# Nanobody recognition of a Halobacillus endospore appendage protein

The target is the endospore appendages core domain-containing protein of Halobacillus yeomjeoni.

Target sequence: MSSCSANGSSDICGNFRLPCNSGLIDIFNIVGNKKKATGSITIFFDTGCSDHLQIVIEDSKNCQLVFTVNEGSTRTLVVDDFVKIQLSCPHCSNLKPCVGKYCLDYKLKAIKKEYYY

Starting nanobody, numbered sequentially along the chain: QVQLVESGGGLVQTGDSLRLSCAASGRTISGLDMGWFRQAPGKERELVAAIYGSDGSTYYADFAKGRFTISRDNAKNMLYLRMSSLKPEDTAVYYCAALITDRYGGDIYAGFYWGQGTQVTVSS

Folding the sequences together gives this model.
Amino acid sequence: MSSCSANGSSDICGNFRLPCNSGLIDIFNIVGNKKKATGSITIFFDTGCSDHLQIVIEDSKNCQLVFTVNEGSTRTLVVDDFVKIQLSCPHCSNLKPCVGKYCLDYKLKAIKKEYYY
Amino acid sequence: QVQLVESGGGLVQTGDSLRLSCAASGRTISGLDMGWFRQAPGKERELVAAIYGSDGSTYYADFAKGRFTISRDNAKNMLYLRMSSLKPEDTAVYYCAALITDRYGGDIYAGFYWGQGTQVTVSS
């Protein structure tokens, strides 16, 4: 069966360079509260001031999941419901920036309400 | 382009309080991650406190917890650091910083913009 999901499907890749001691920096954010995303999130953490990079994923119900990626490593997460992805270069004494790459392969879905009669 | 100018530093005695001010111009600081850093002679610059634009939450280094308070006045475009119970080891140049994120397509580059710093010296 051929897929009709091409509408709303996206593939975004980019580099990141974040200073140490930064807060959460958005790499993906759906504006509004009517849609959510499903797909894969790949983060490569090349080098930084900590041996871990923090990934925060927020779902459509405002629940946050926290993951890490080790320095020199890549992590791929398959997530059914996300509206925001943030990275943080954790607090540490040296000032080496957190550098790496990310790729998102996702599609958008409407957030449905259920009605009872 | 943001410019940051610190003031309020000086020579004080152990136990005293000081309030540092950071006047921002060229850009509204509302919504920016901002912080105070310090650098003592011969040491690397270190984070003292931060206030995050996303939710207004704050972070304090261990040495600052319970003694220092960061705050922001968006209407005046000002960042503050209230320091109390000052100790000789708090002697440093204090820097105001603003995090600026640049986005090129999918690429994300963030960096701190710094003020000139204000000297705080705490005598015993």
């Amino acid at each position: 069966m051929s897929s009709c999901s091409a509408n709303g499907s996206s593939d975004i890749c980019g580099n990141f360079r974040l200073p140490c001691n930064s807060g959460l920096i958005d790499i993906f954010n759906i504006v509004g509260n009517k849609k959510k995303a499903t797909g894969s999130i790949t983060i490569f953490f090349d080098t930084g001031c900590s041996d871990h990079l923090q990934i925060v994923i927020e779902d459509s119900k405002n629940c946050q999941l926290v993951f890490t990626v080790n320095e020199g490593s890549t992590r791929t997460l398959v997530v059914d419901d996300f509206v925001k992805i943030q990275l943080s270069c954790p607090h540490c004494s040296n000032l080496k920036p957190c550098v790496g790459k990310y790729c998102l392969d996702y599609k958008l879905k409407a957030i449905k309400k259920e009605y009872y009669y | 382009q943001v410019q940051l100018v610190e003031s309020g530093g000086g020579l004080v005695q152990t136990g005293d309080s000081l309030r540092l001010s950071c006047a921002a111009s060229g850009r509204t600081i509302s919504g920016l991650d901002m912080g105070w850093f310090r650098q003592a002679p011969g040491k690397e610059r270190e984070l003292v406190a931060a206030i995050y634009g996303s939710d207004g939450s704050t972070y304090y280094a261990d040495f600052a917890k319970g003694r220092f308070t960061i705050s922001r006045d968006n209407a005046k475009n000002m960042l503050y650091l209230r320091m109390s119970s000052l100790k000789p080891e708090d002697t440093a140049v204090y820097y105001c910083a603003a995090l600026i994120t640049d986005r090129y397509g999918g690429d994300i580059y963030a960096g701190f913009y710094w003020g000139q710093g204000t000297q705080v010296t705490v005598s015993s």

None of these binders has been made or assayed; all structures and binding effects are predictions.

## 1. L99->K

The starting nanobody serves as the first template, the design to be edited and compared against. Its L99, in CDR3, rests against P19, S22 and I25 of the target. Predicted affinity after L99->K is greatly reduced, and the template is kept.

The variant cannot be placed reliably on the target. Proline and isoleucine offer a nonpolar surface, so lysine probably pays for shedding water from its charged tip without finding a partner in return.

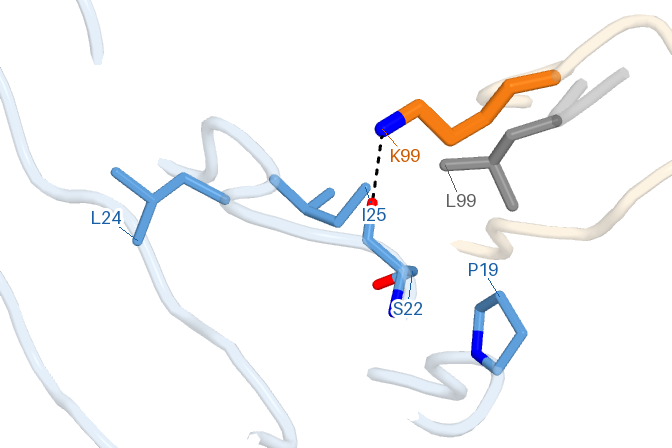
L99->K beside target residues P19, S22, L24 and I25, with the old side chain in gray, the new one in orange and the target's residues in blue. In every panel, a dashed line is a polar contact in that particular model; the text counts only contacts that most of the models share.

## 2. R103->I

Binder R103, also in CDR3, forms a hydrogen bond to the backbone of target D26. With R103->I, modelled binding drops, and the edit is set aside.

I103 makes no persistent contact with the target. Arginine carries hydrogen-bond donors at the end of a long, flexible chain, while isoleucine is short and has none on its side chain. The missing bond is the likely cost.

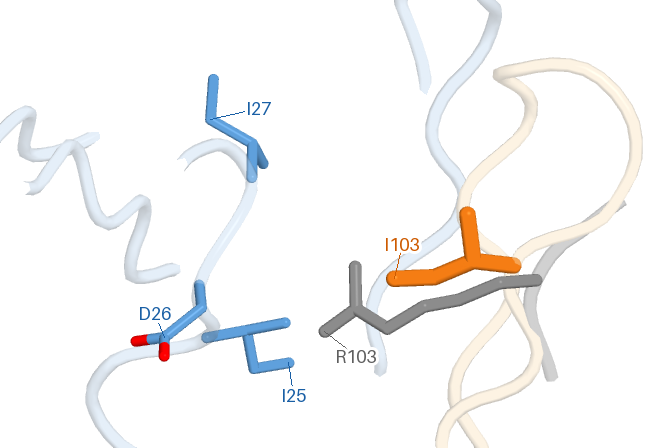
R103->I near target residues I25, D26 and I27.

## 3. L99->R

Arginine now replaces the binder leucine that lies against target P19, S22 and I25. The L99->R change is predicted to decrease affinity sharply, so L99 stays.

No dependable binding arrangement emerges. Arginine has more ways to hydrogen bond than lysine, yet fares similarly. A long, charged side chain seems poorly matched to this compact, mostly nonpolar patch.

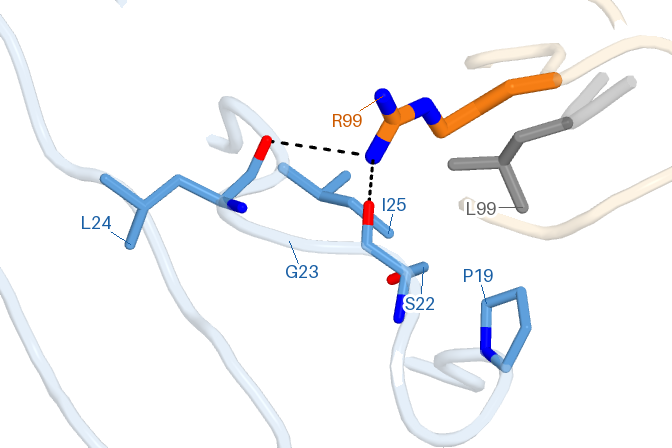
L99->R with target residues P19, S22, G23, L24 and I25.

## 4. F112->V

F112, late in the binder's CDR3, lies against P19 in a target loop. Relative to the template, F112->V is expected to make a much poorer binder, and it is not adopted.

The variant's position on the target is uncertain. Aromatic faces often stack favorably against proline rings. Valine is hydrophobic too, but probably lacks the reach and flat surface needed to cover P19.

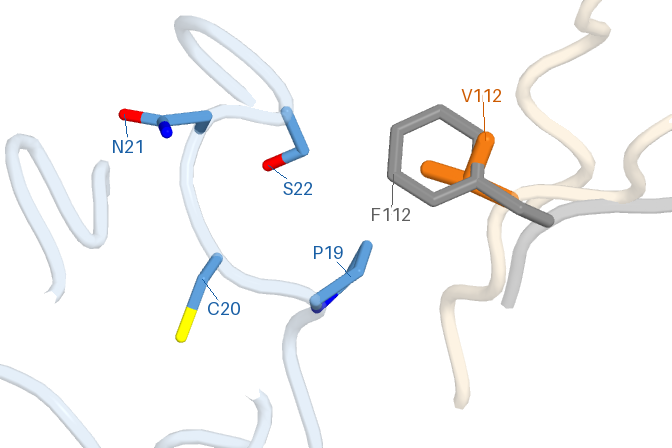
F112->V beside target residues P19, C20, N21 and S22.

## 5. I108->Y

The backbone of binder I108 hydrogen bonds with the backbone of target N15 and R17, as in paired β-strands, while its side chain meets target I27 and Y102. Versus the template, the I108->Y variant is predicted to be far the weaker binder, and I108 is retained.

The modelling yields no trustworthy complex. Backbone pairing leaves a side chain little freedom to move aside, so a bulky tyrosine may crowd its neighbors and pry the paired segments apart.

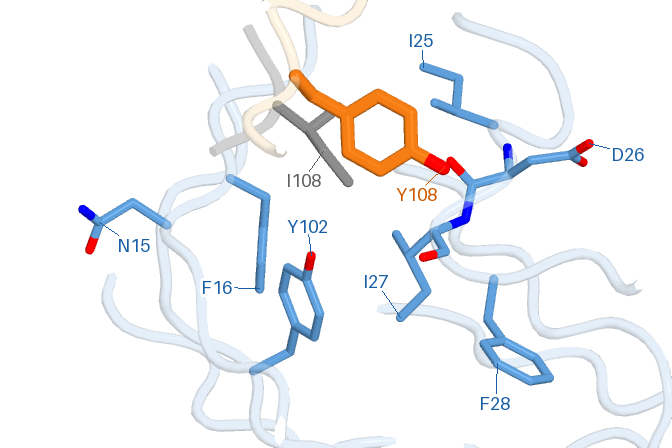
I108->Y, overlaid on the template's pose, among target residues N15, F16, I25, I27 and Y102.

## 6. F112->S

Serine takes the place of the binder phenylalanine that covers target P19. Computed affinity after F112->S is much reduced, leaving the template as it is.

Here too, the binding mode is unresolved. Valine and serine differ in polarity but are both small and lack a ring, which suggests that lost contact surface is their common problem.

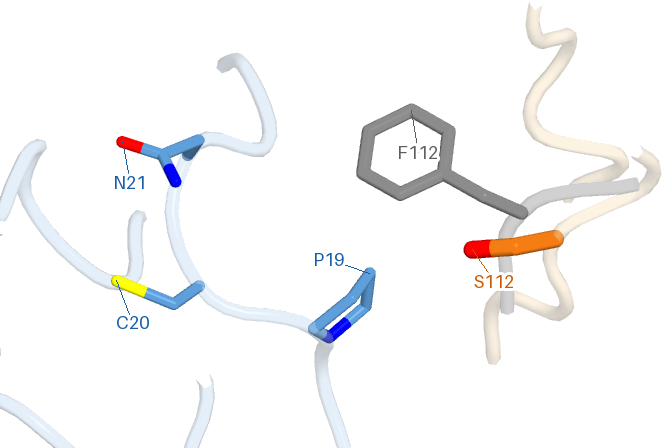
F112->S, overlaid on the template's pose, near target residues P19, C20 and N21.

## 7. A110->K

Binder A110 continues the CDR3 backbone pairing by hydrogen bonding with the backbone of target R17, and it also touches target P19. With A110->K, binding falls steeply in the model, and the alanine is kept.

The variant finds no well-defined seat on the target. A methyl group fits where chains approach closely, whereas lysine needs much more room and brings positive charge near target R17. Crowding, repulsion or both could be responsible.

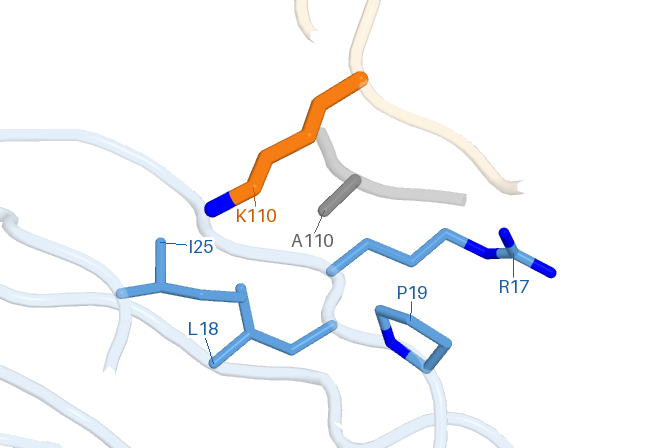
A110->K, overlaid on the template's pose, with target residues R17, L18, P19 and I25.

## 8. D107->H

D107 in the binder's CDR3 sits against target N15 and hydrogen bonds to both its backbone and its side chain. The D107->H change greatly decreases predicted affinity and is not carried forward.

No reliable bound structure is obtained. Aspartate's compact carboxylate can accept hydrogen bonds from several directions. Histidine is also polar, but its larger, usually neutral ring probably cannot reproduce that geometry.

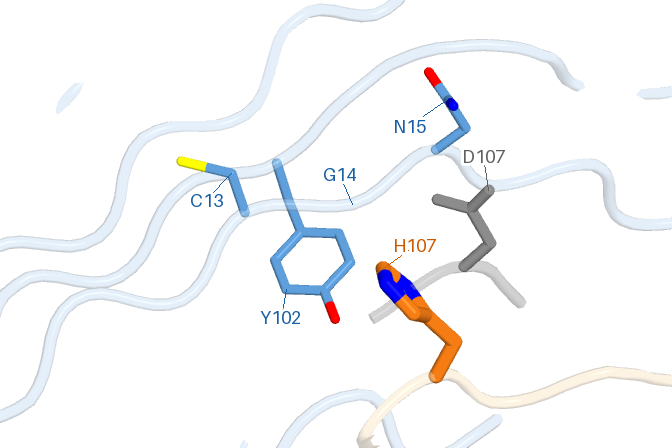
D107->H, overlaid on the template's pose, beside target residues C13, G14, N15 and Y102.

## 9. T101->V

Binder T101, in CDR3, only grazes target I25. Relative to the template, T101->V gives a better predicted binder, and this design becomes the new template.

V101 settles against I25, and binder D33 in CDR1 gains a hydrogen bond to the backbone of target G23. Valine has nearly the shape of threonine, with a methyl in place of the hydroxyl. It probably helps by presenting a fully nonpolar surface to the isoleucine without demanding extra room.

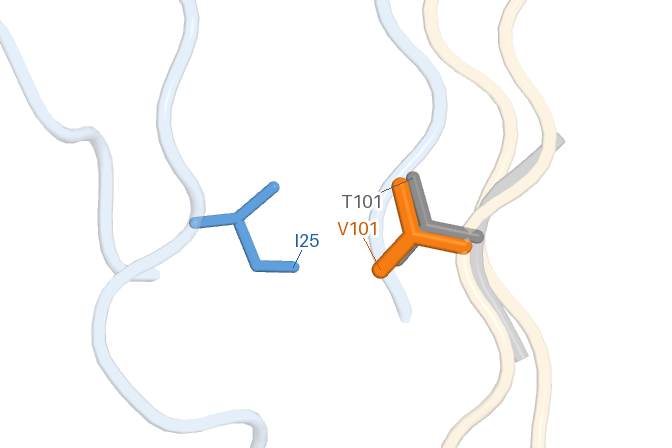
T101->V next to target residue I25.

## 10. Y109->I

Binder Y109 lies within the paired stretch of CDR3 and leans on target R17. Versus the template, which now carries V101, the Y109->I variant is predicted to be about as good a binder. The template keeps its tyrosine.

I109 still contacts R17, so an aromatic ring appears unnecessary here; an aliphatic side chain can also lie along arginine's hydrocarbon stem. The bond from binder D33 to target G23 disappears, which hints that it contributes little by itself.

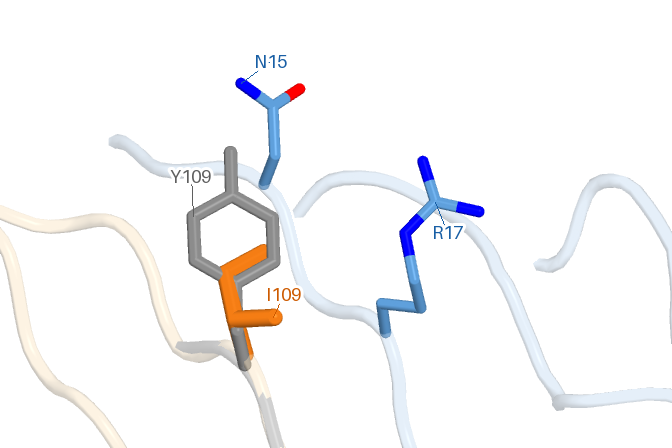
Y109->I with target residues N15 and R17.

## 11. I108->M

Methionine replaces binder I108, which pairs its backbone with target N15 and R17 and fits its side chain against target I27 and Y102. Predicted affinity after I108->M is severely reduced, and the edit is dropped.

The complex can no longer be modelled with confidence. Methionine is hydrophobic and close to isoleucine in volume, so bulk alone does not account for both edits at this position. Neither methionine nor tyrosine is branched at the β-carbon, and isoleucine's particular shape may be what fills the site while steadying the extended backbone.

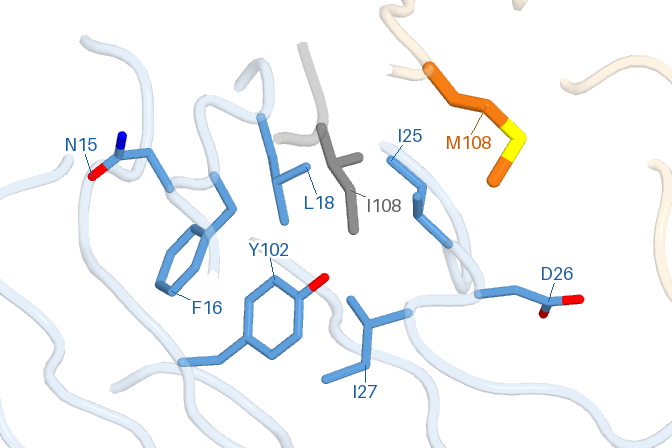
I108->M, overlaid on the template's pose, among target residues N15, F16, L18, I25, I27 and Y102.

## 12. L99->I

Binder L99, in contact with target P19, S22 and I25, is exchanged for its isomer. With L99->I, modelled binding holds roughly steady, and the template is unchanged.

I99 keeps the contacts with P19 and S22 but loses the one with I25. The position seems to tolerate different branching as long as size and nonpolar character are preserved. Binder V101 also covers I25 in this template, which may soften the loss.

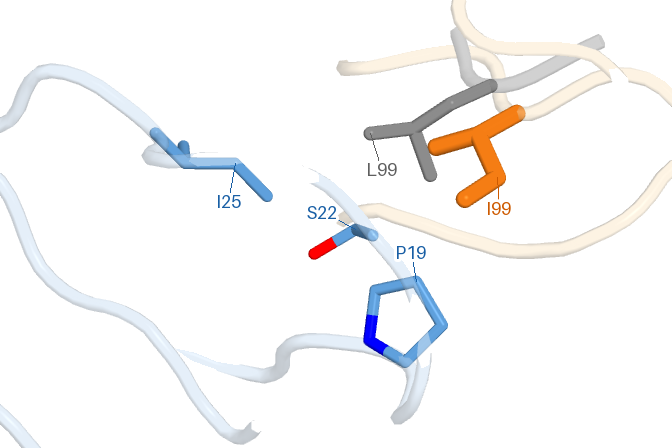
L99->I against target residues P19, S22 and I25.

## 13. D107->L

Leucine stands in for the binder aspartate that hydrogen bonds to the backbone and side chain of target N15. The D107->L change is computed to decrease affinity heavily, so D107 remains.

The variant has no credible docked position. Leucine branches at the same carbon as aspartate, but its side chain cannot hydrogen bond. Taken with the histidine result, this suggests that neither a similar outline nor general polarity can replace the carboxylate.

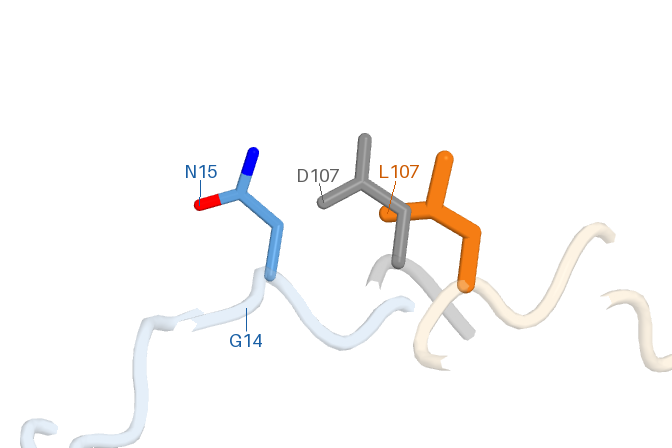
D107->L beside target residues G14 and N15.

## 14. L99->N

Asparagine is placed at binder position 99, where leucine touches target P19, S22 and I25. Relative to the template, L99->N is predicted to make a far poorer binder, and it is discarded.

How this variant would sit on the target is unclear. Asparagine is uncharged and roughly leucine's shape, so charge and length cannot be the whole explanation at this position. Lysine, arginine and asparagine all end in polar groups, while the tolerated isoleucine does not. Burying a polar group is the likely shared penalty.

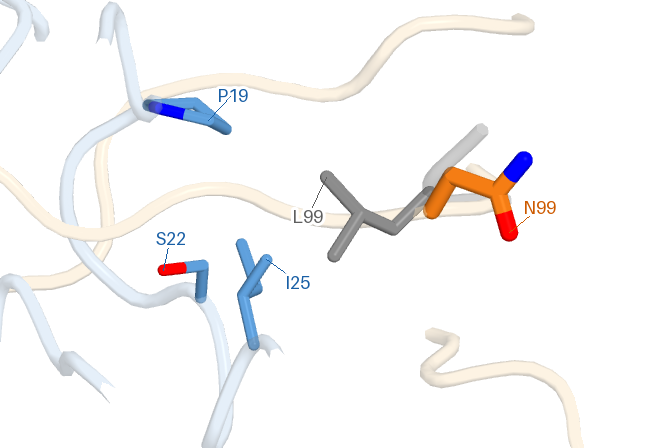
L99->N, overlaid on the template's pose, with target residues P19, S22 and I25.

## 15. F112->W

Tryptophan replaces binder F112, whose target contact is P19. Versus the template, the F112->W variant is predicted to be much the stronger binder. It becomes the template, with V101 carried along.

W112 keeps the P19 contact, extends to target N21 and hydrogen bonds to the backbone of target C20. In CDR2, binder Y52 gains a hydrogen bond to the backbone of target N21 and closer contact with target H91. The indole offers a broader face and an NH donor, which probably let it cover and fasten the loop together. That reading also fits the losses with the smaller valine and serine.

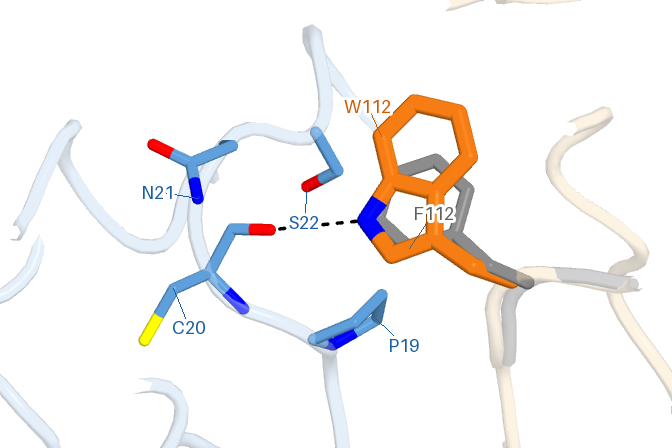
F112->W along target residues P19, C20, N21 and S22.

## 16. Y52->F

In the template, binder Y52 lies against target S22, G23 and H91, and hydrogen bonds to H91 and the backbone of target N21. Computed affinity after Y52->F is reduced, and the tyrosine is kept.

F52 preserves the ring contacts with S22, G23 and H91, but the hydrogen bonds are gone. Since the two side chains differ only by a hydroxyl, that group's polar interactions most likely account for the difference.

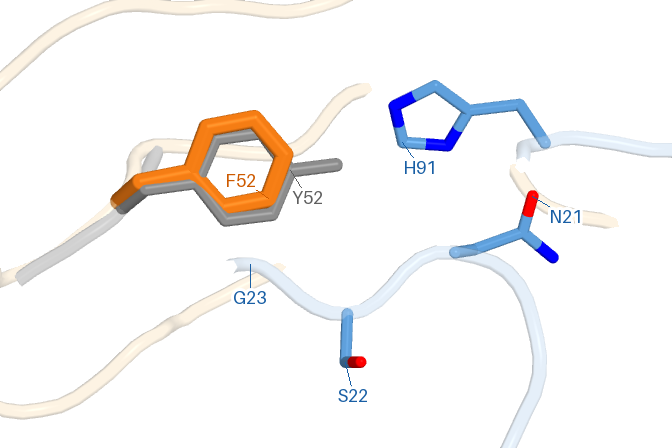
Y52->F among target residues N21, S22, G23 and H91.

## 17. Y52->K

Lysine replaces binder Y52, which links target N21, S22 and G23 with target H91 through ring contacts and hydrogen bonds. With Y52->K, predicted binding drops, and the template stands.

K52 merely brushes target L24. Elsewhere, binder D33 loses its bond to target G23, and binder L99 loses contact with target S22 and I25. Lysine can donate hydrogen bonds, but its flexible chain apparently cannot hold a donor where tyrosine's rigid ring does.

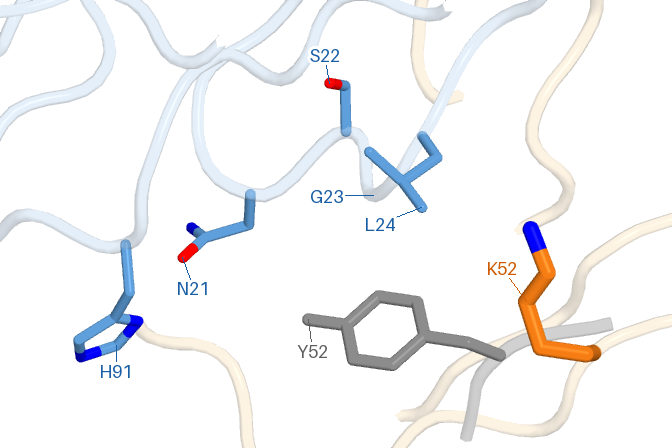
Y52->K near target residues N21, S22, G23, L24 and H91.

## The final design and what the target favors

The best design carries T101->V and F112->W. It is predicted to bind far better than the starting nanobody, with a confidently modelled interface.

Final sequence: QVQLVESGGGLVQTGDSLRLSCAASGRTISGLDMGWFRQAPGKERELVAAIYGSDGSTYYADFAKGRFTISRDNAKNMLYLRMSSLKPEDTAVYYCAALIVDRYGGDIYAGWYWGQGTQVTVSS

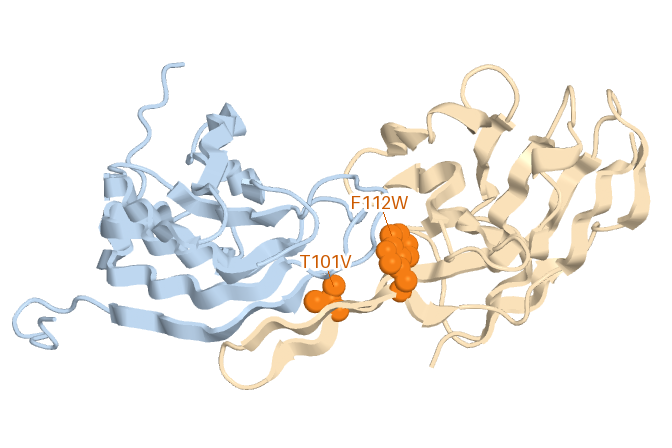
The whole final complex, with the target in pale blue, the binder in pale orange and the side chains that differ from the start as orange spheres.

The predictions favor a binder whose CDR3 pairs its backbone with the target strand at N15 and R17. Along that stretch, they favor aspartate at binder position 107 for hydrogen bonding to N15, isoleucine at 108 against target I27 and Y102, and alanine over lysine at 110. Binder position 109 is more forgiving, accepting tyrosine or isoleucine.

Around target P19 and I25, the preference is for nonpolar cover: leucine or isoleucine at binder position 99, valine at 101, and a large aromatic at 112, best of all tryptophan with its bond to the target's C20 backbone. Binder R103 and Y52 supply favored hydrogen bonds, the former to the backbone of target D26 and the latter to target H91 and the N21 backbone.

In the binder, the predictions argue against polar or charged side chains at 99, small ones at 112, a long cationic one at 110, and removal of the hydrogen-bonding groups at 52, 103 or 107. At 108, even the seemingly conservative methionine is strongly disfavored.